Single and paired edits to a nanobody modelled against a copper-binding protein

The target was a copper-binding protein from Gemmatimonadota, possibly a single domain of it.

Target sequence: MKTTRLKVSGMTCGHCVSTVEKSLRNQRGVRNATVHLESGAAEVEYDESAVAPEQLIAAVEEEGYPATFDGPGA

Starting nanobody, numbered sequentially along the chain: QVQLVESGGGLVQAGGSLRLSCAASGFLSNVIRMAWYRQAPGKEREWVAAIFISVDLTRYADSVKGRFTISRDNAKNTVYLQMNSLKPEDTAVYYCNVLRMEGEYYSGRYWGQGTQVTVSA

Backbone model:
Amino acid sequence: MKTTRLKVSGMTCGHCVSTVEKSLRNQRGVRNATVHLESGAAEVEYDESAVAPEQLIAAVEEEGYPATFDGPGA
Amino acid sequence: QVQLVESGGGLVQAGGSLRLSCAASGFLSNVIRMAWYRQAPGKEREWVAAIFISVDLTRYADSVKGRFTISRDNAKNTVYLQMNSLKPEDTAVYYCNVLRMEGEYYSGRYWGQGTQVTVSA
């Protein structure tokens, strides 16, 4: 298990947050994802043997939100 | 630093095709993803397609699935966007974007200057 923090751009409301959380949680190997609207941060706990961290970026971008890696997470 | 130069844009009639190229140069170690974005007049820049290099994964926006194909050259730091069945709605400036790891936990994003694609009815 590892954690990572993503910086997610373009989220303006709670619906955006729910969309991003759901996209991340639906990825195989993601145990949990918590998205914070004000900071644009997504905290993701994932199984590094089951999902590559780049796939987390892909999931969020596919929903229309640019994302970068922004720390090891909590 | 990463430098990105897009090419291949132009004027084309609806139903036509274009192939965009993005040549990357500079310090290219730890590039993990190359992507295309576009910005139509009066709209926000939007993601179009991406190729994730280390995991050999491609992804597309719903609006372009089945019409656009992202690929890269095996021997070069060049990514392509093959755009088929073009529609007037595809008219935009197309930007290449690179995601590069900058240390163990951080990444940076790099943009090209863009290439204009205009699709006439």
């Amino acid at each position: 298990m590892k954690t990572t923090r993503l910086k997610v751009s373009g989220m303006t409301c709670g619906h955006c947050v729910s969309t991003v959380e759901k996209s991340l949680r639906n990825q195989r190997g993601v145990r949990n994802a918590t998205v914070h609207l004000e900071s644009g941060a997504a905290e993701v706990e994932y199984d590094e043997s089951a999902v590559a961290p780049e796939q987390l970026i892909a999931a969020v971008e596919e929903e229309g939100y640019p994302a970068t890696f922004d720390g090891p997470g909590a | 630093q990463v430098q990105l130069v897009e090419s291949g844009g132009g004027l084309v009639q609806a139903g036509g095709s274009l192939r965009l190229s993005c040549a990357a140069s500079g310090f290219l170690s730890n590039v993990i993803r190359m992507a295309w974005y576009r910005q139509a007049p009066g709209k926000e820049r939007e993601w179009v397609a991406a190729i994730f290099i280390s995991v050999d994964l491609t992804r597309y926006a719903d609006s372009v699935k089945g019409r656009f194909t992202i690929s890269r050259d095996n021997a070069k730091n060049t990514v392509y966007l093959q755009m088929n069945s073009l529609k007037p709605e595809d008219t935009a400036v197309y930007y290449c974007n690179v995601l590069r790891m900058e240390g163990e936990y951080y990444s940076g994003r790099y943009w090209g200057q863009g290439t204009q694609v205009t699709v006439s009815a």

All structures and effects described here were computed rather than measured, and remain unverified predictions.

Round 1 made the edit V55->I in the binder's CDR2, where valine only grazed the target's A52 and E54. Predicted affinity increased, and the variant became the reference. Isoleucine settled against A52, in a target loop, probably because its extra carbon closed a small gap.

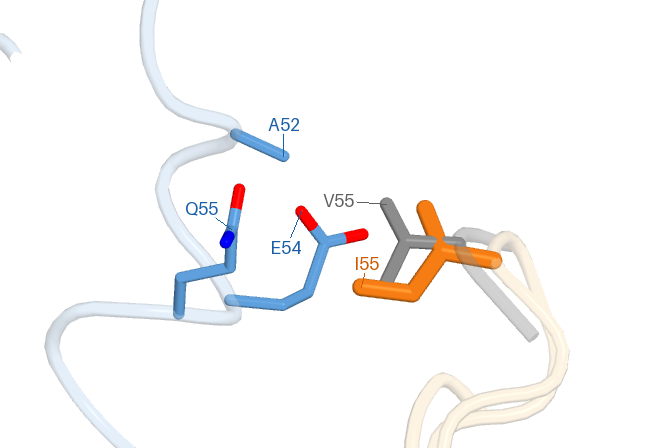
V55->I near target A52, E54 and Q55, with the old side chain in gray, the new one in orange and target residues in blue. Dashes in these pictures mark polar contacts in a single prediction; the text counts only contacts that most of the models share.

Round 2 combined R59->H in CDR2 with Y106->L in CDR3. The arginine had formed a salt bridge with E62 on the target's helix, and the tyrosine had rested on D70 and G71 of a target strand. Predicted binding was greatly reduced, and both edits were dropped. The model could not place the variant reliably. Histidine is shorter than arginine and mostly uncharged, while leucine lacks a flat ring, so either edit could have been responsible.

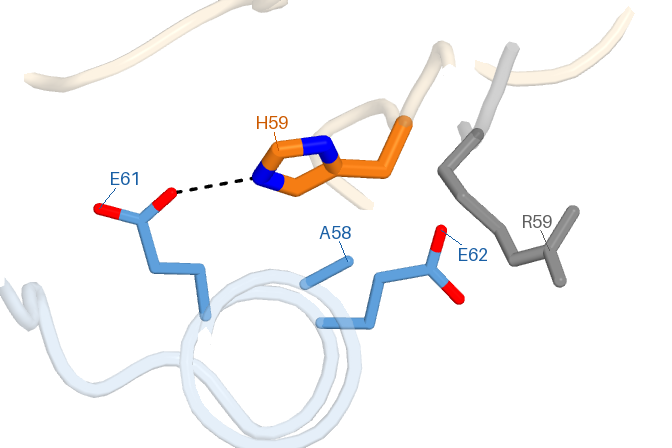
R59->H beside target A58, E61 and E62.

Round 3 tested E102->I at a CDR3 position with no lasting target contact. Predicted binding was essentially unchanged, and the reference was retained. Isoleucine did not engage the target either, and a new hydrogen bond from binder R109 to target S9 brought no evident benefit.

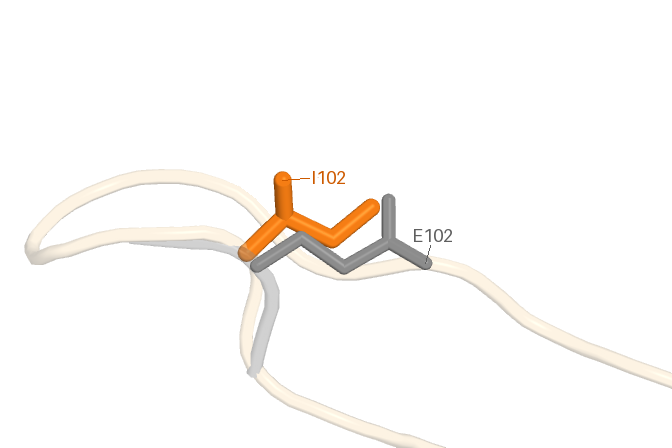
E102->I, with no target residue close enough to be drawn.

In round 4 the edit was Y105->R. This CDR3 tyrosine lay against target G71 and P72 and shared a backbone hydrogen bond with G71. The variant was far inferior by the score and was discarded. No dependable binding pose emerged. Arginine can make the same backbone bond in principle, which suggests that the ring, well suited to lying on glycine and proline, helped hold this part of the loop in place.

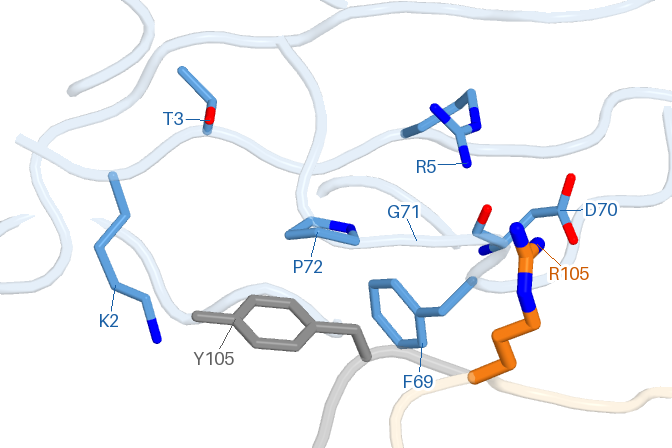
Y105->R laid onto the earlier design's pose, with target K2, T3, R5 and F69 to P72.

Round 5 introduced R33->G in CDR1, where arginine formed a salt bridge with target E61. The edit was computed to be favorable and entered the reference. Glycine made no steady contact, but binder Y37, I55 and W111 gained packing against target E61, E54 and P66, respectively. Binder I32 left target F69, and binder R109 left target T68. Since Y37 and R109 already supplied polar partners for E61, the long R33 side chain may have been dispensable, and its removal may have let the surfaces settle together.

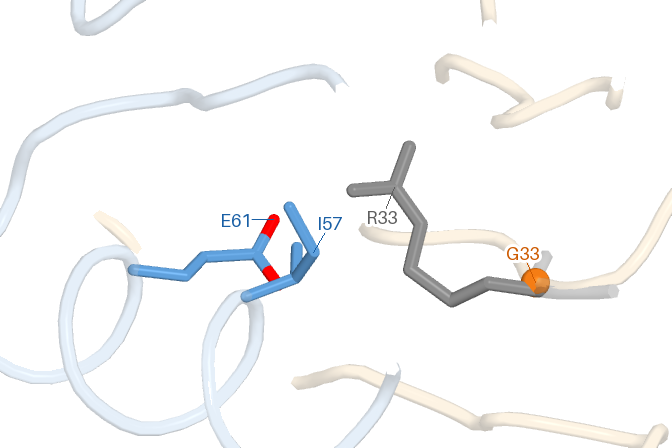
R33->G near target I57 and E61.

Round 6 paired G33->R with E102->L, at two binder positions then without steady target contacts. Predicted affinity decreased, so neither was kept. R33 recovered its salt bridge with target E61, and the contacts with target F69 and T68 returned. However, binder R109 lost its own bridge to E61 and its hydrogen bond to the target's A67 backbone, and Y37 lost its packing on E61. L102 stayed clear of the target. Competition between the arginines would agree with round 5, although an effect of the leucine could not be excluded.

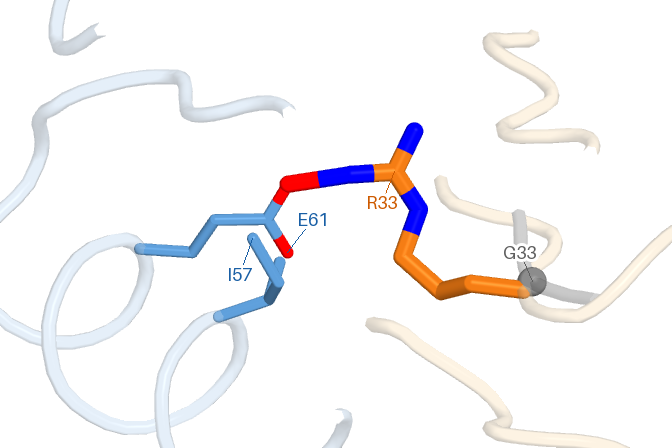
G33->R near target I57 and E61.

Round 7 brought together V31->I in CDR1 and S54->R in CDR2. The valine had no persistent contact, whereas the serine was hydrogen-bonded to the target's E54. Predicted binding was improved, and both edits were carried forward. I31 remained out of contact, while binder R54 formed a salt bridge with target E54. Pairing opposite charges on this acidic helix was the more obvious explanation, but neither edit was tested alone.

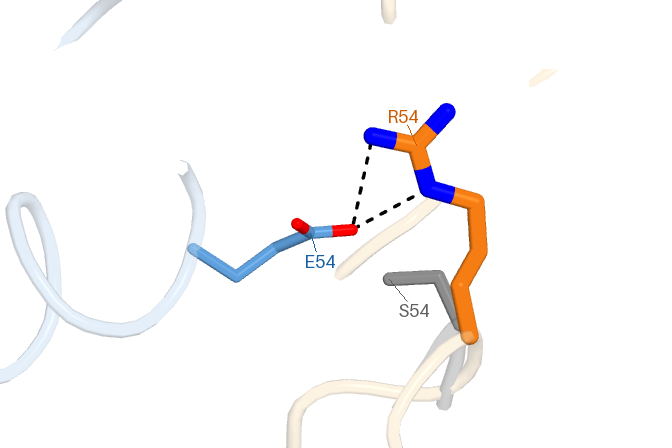
Binder edit S54->R beside target E54.

Round 8 applied E102->I to the updated reference, in which the glutamate still had no stable target contact. This time predicted affinity decreased sharply, and the edit was rejected. The model gave no trustworthy pose. The contacts did not explain the difference from round 3, which could reflect the intervening edits or uncertainty in the prediction.

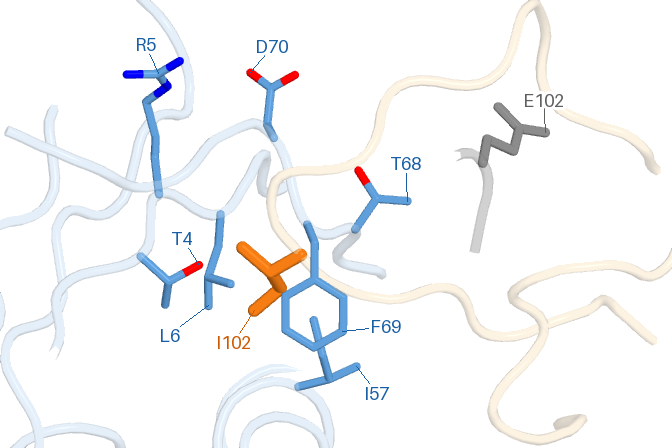
E102->I laid onto the earlier design's pose, with target T4 to L6, I57 and T68 to D70.

Round 9 examined T58->I, at a CDR2 residue that did not regularly touch the target. The variant was about equal by the score and was not adopted. Isoleucine likewise made no contact, so its added hydrophobic surface apparently had nothing on the target to cover.

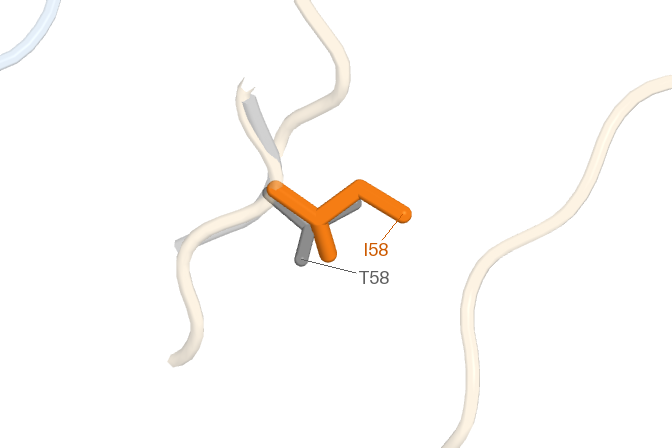
T58->I, with no target residue near enough to be shown.

The edit in round 10 was F52->M, in CDR2. The phenylalanine sat against E54, I57 and A58 on the target's helix. The change was computed to be strongly unfavorable, and F52 stayed. The variant could not be positioned with confidence. Methionine is also hydrophobic, but its narrow, flexible chain probably could not substitute for a broad, rigid ring on this patch.

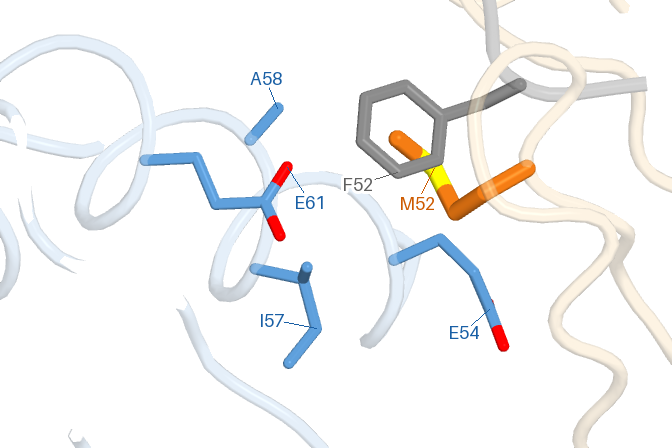
F52->M among target E54, I57, A58 and E61.

Round 11 joined E102->I with G108->E, both in CDR3. The glutamate had been out of steady contact, and the glycine only brushed target T68. Predicted binding was about the same, leaving the reference as it stood. I102 made no lasting contact, E108 remained marginal to T68, and binder R109 regained packing on T68. With E102->I tolerated again, round 8 could not be read as a general requirement for glutamate.

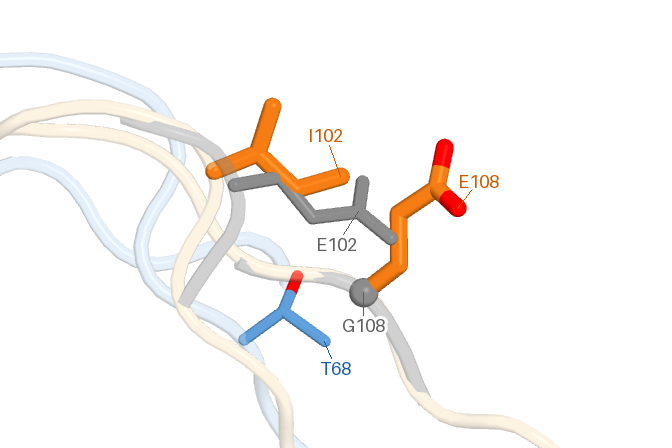
G108->E and E102->I, with target T68.

Round 12 made Y106->A, at the binder tyrosine covering target D70 and G71. Predicted affinity decreased greatly, and the tyrosine was retained. Alanine lost those contacts and made only a glancing one with target F69, while binder R109 gained packing on target T68. The ring's coverage of the strand therefore seemed important. Its loss might also account for round 2, leaving the contribution of R59 unresolved.

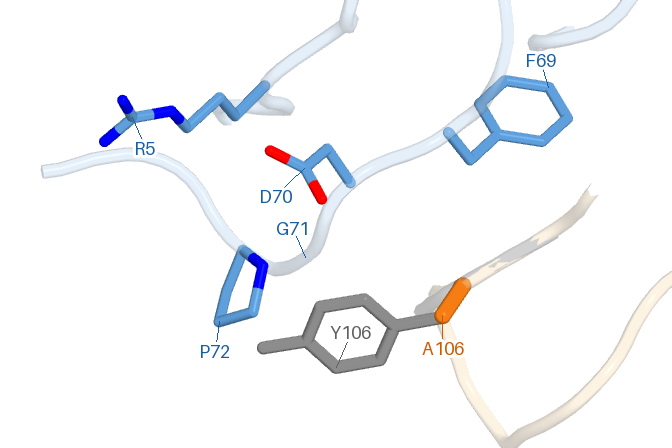
Y106->A near target R5 and F69 to P72.

Round 13 tested R109->I in CDR3. The arginine formed a salt bridge with target E61, lay against P66 and donated a hydrogen bond to the A67 backbone. Predicted binding was much reduced, and the edit was set aside. Isoleucine touched target P66 and T68 but could make neither polar interaction. Binder L99 gained contact with target F69, yet Y37 lost its packing on target E61, and Y105 lost its backbone bond and packing with target G71. R109 probably anchored CDR3 by linking the target's helix and strand.

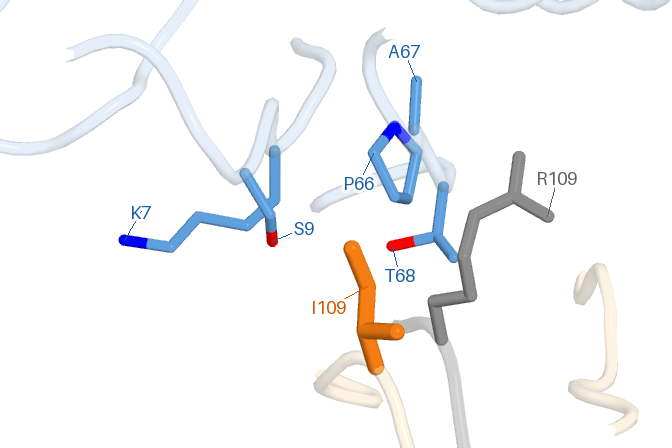
R109->I with the old binder laid onto the new pose, showing target K7, S9 and P66 to T68.

Round 14 returned to the binder ring that contacted target E54, I57 and A58, with F52->Y. Predicted affinity was little changed, and the reference kept phenylalanine. Tyrosine preserved the contacts with E54 and A58, gave up I57 and hydrogen-bonded to target E61, while binder R54 added packing against target E54. The gains and loss may have balanced. Taken with round 10, this pointed to an aromatic ring as the useful feature.

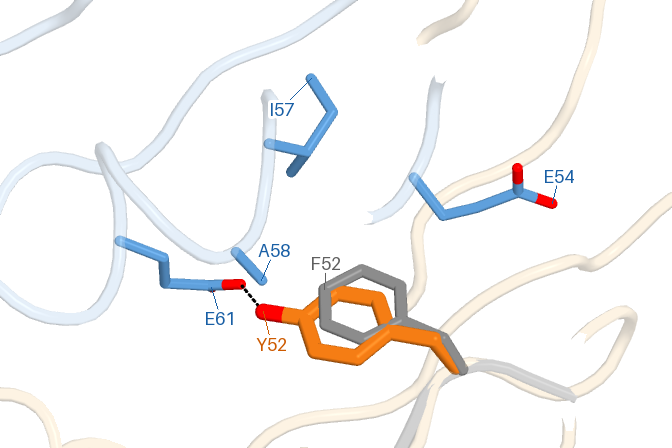
F52->Y among target E54, I57, A58 and E61.

In round 15, S107->I altered a CDR3 serine that nestled against target F69 and bonded to its backbone through both main chain and side chain. The edit was computed to be highly unfavorable and was not retained. Isoleucine contacted target T68 and F69, but the hydrogen bonds disappeared. Binder L99 also lost target I57 and T68, and Y37 lost its packing on target E61. A bulky, branched side chain without a hydroxyl probably disturbed the close backbone pairing.

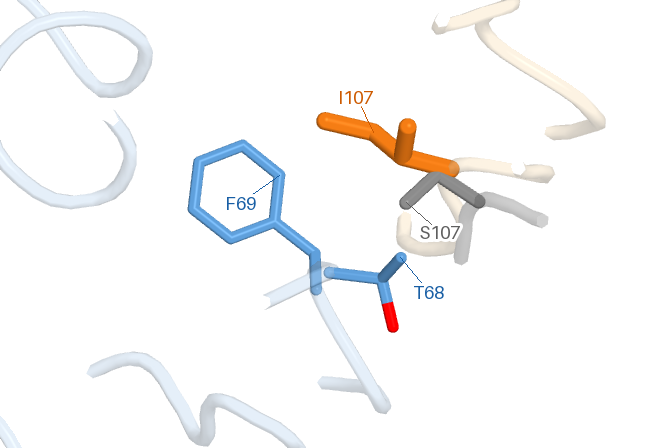
S107->I beside target T68 and F69.

Round 16 combined F52->L and R54->P in CDR2. The phenylalanine had covered target E54, I57 and A58, and the arginine had paired with target E54. By the score the variant was far inferior, and both edits were discarded. No reliable complex was modelled. Leucine removed the ring, while proline removed the charge and restricted the backbone, and their effects could not be separated.

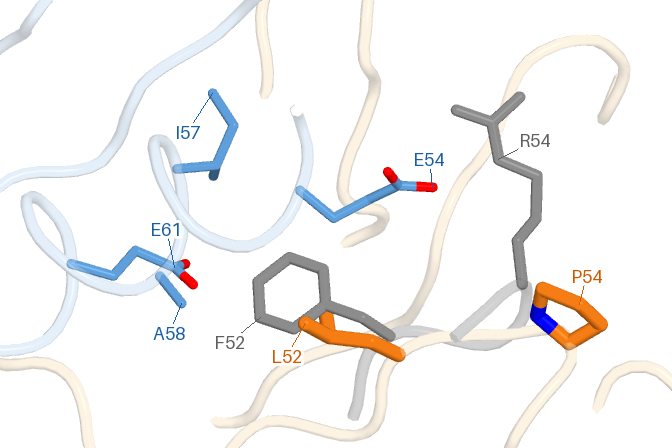
F52->L and R54->P laid onto the earlier design's pose, with target E54, I57, A58 and E61.

Round 17 made I32->S in CDR1, where the isoleucine now rested against target E54. Predicted binding was reduced, and isoleucine was kept. Serine hardly reached E54, probably being too small to cover the nonpolar stem of the glutamate. A new salt bridge from binder E104 and packing from Y105, both with target K2, did not compensate.

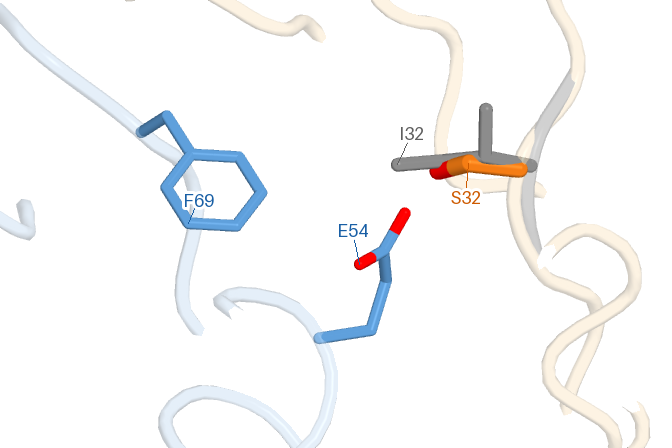
I32->S near target E54 and F69.

The best design overall was the reference established in round 7, carrying V31->I, R33->G, S54->R and V55->I. It was far superior to the starting nanobody by the score, and its interface was modelled with confidence.

Final sequence: QVQLVESGGGLVQAGGSLRLSCAASGFLSNIIGMAWYRQAPGKEREWVAAIFIRIDLTRYADSVKGRFTISRDNAKNTVYLQMNSLKPEDTAVYYCNVLRMEGEYYSGRYWGQGTQVTVSA

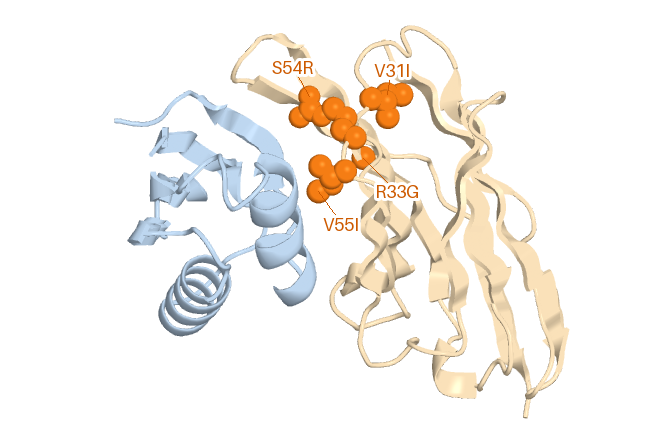
The final complex, with the target in pale blue, the binder in pale orange and side chains that differ from the start as orange spheres.

The predictions favored a binder that gripped both the target's acidic helix and its nearby strand. Along the helix, target E54, E61 and E62 were paired with binder arginines 54, 109 and 59, although only R109 was tested in isolation. The patch around target I57 and A58 preferred phenylalanine or tyrosine at binder position 52, and isoleucines at 32 and 55 suited the surface around target E54 and A52. Framework residues Y37, W47 and W111 covered target E61, E62 and P66, but were never varied.

Along the strand, the predictions favored a small hydrogen-bonding serine at binder position 107 against target F69, and tyrosines at 105 and 106 over target D70 to P72, with the unvaried L99 and M101 adding nonpolar contact. They argued against removing the rings at 52, 105 or 106, replacing the polar groups at 107 or 109 with hydrophobic bulk, or shrinking I32. Near target E61, glycine at binder position 33 was preferred to a further arginine, while added hydrophobicity at the non-contacting positions 58 and 102 offered no predicted gain.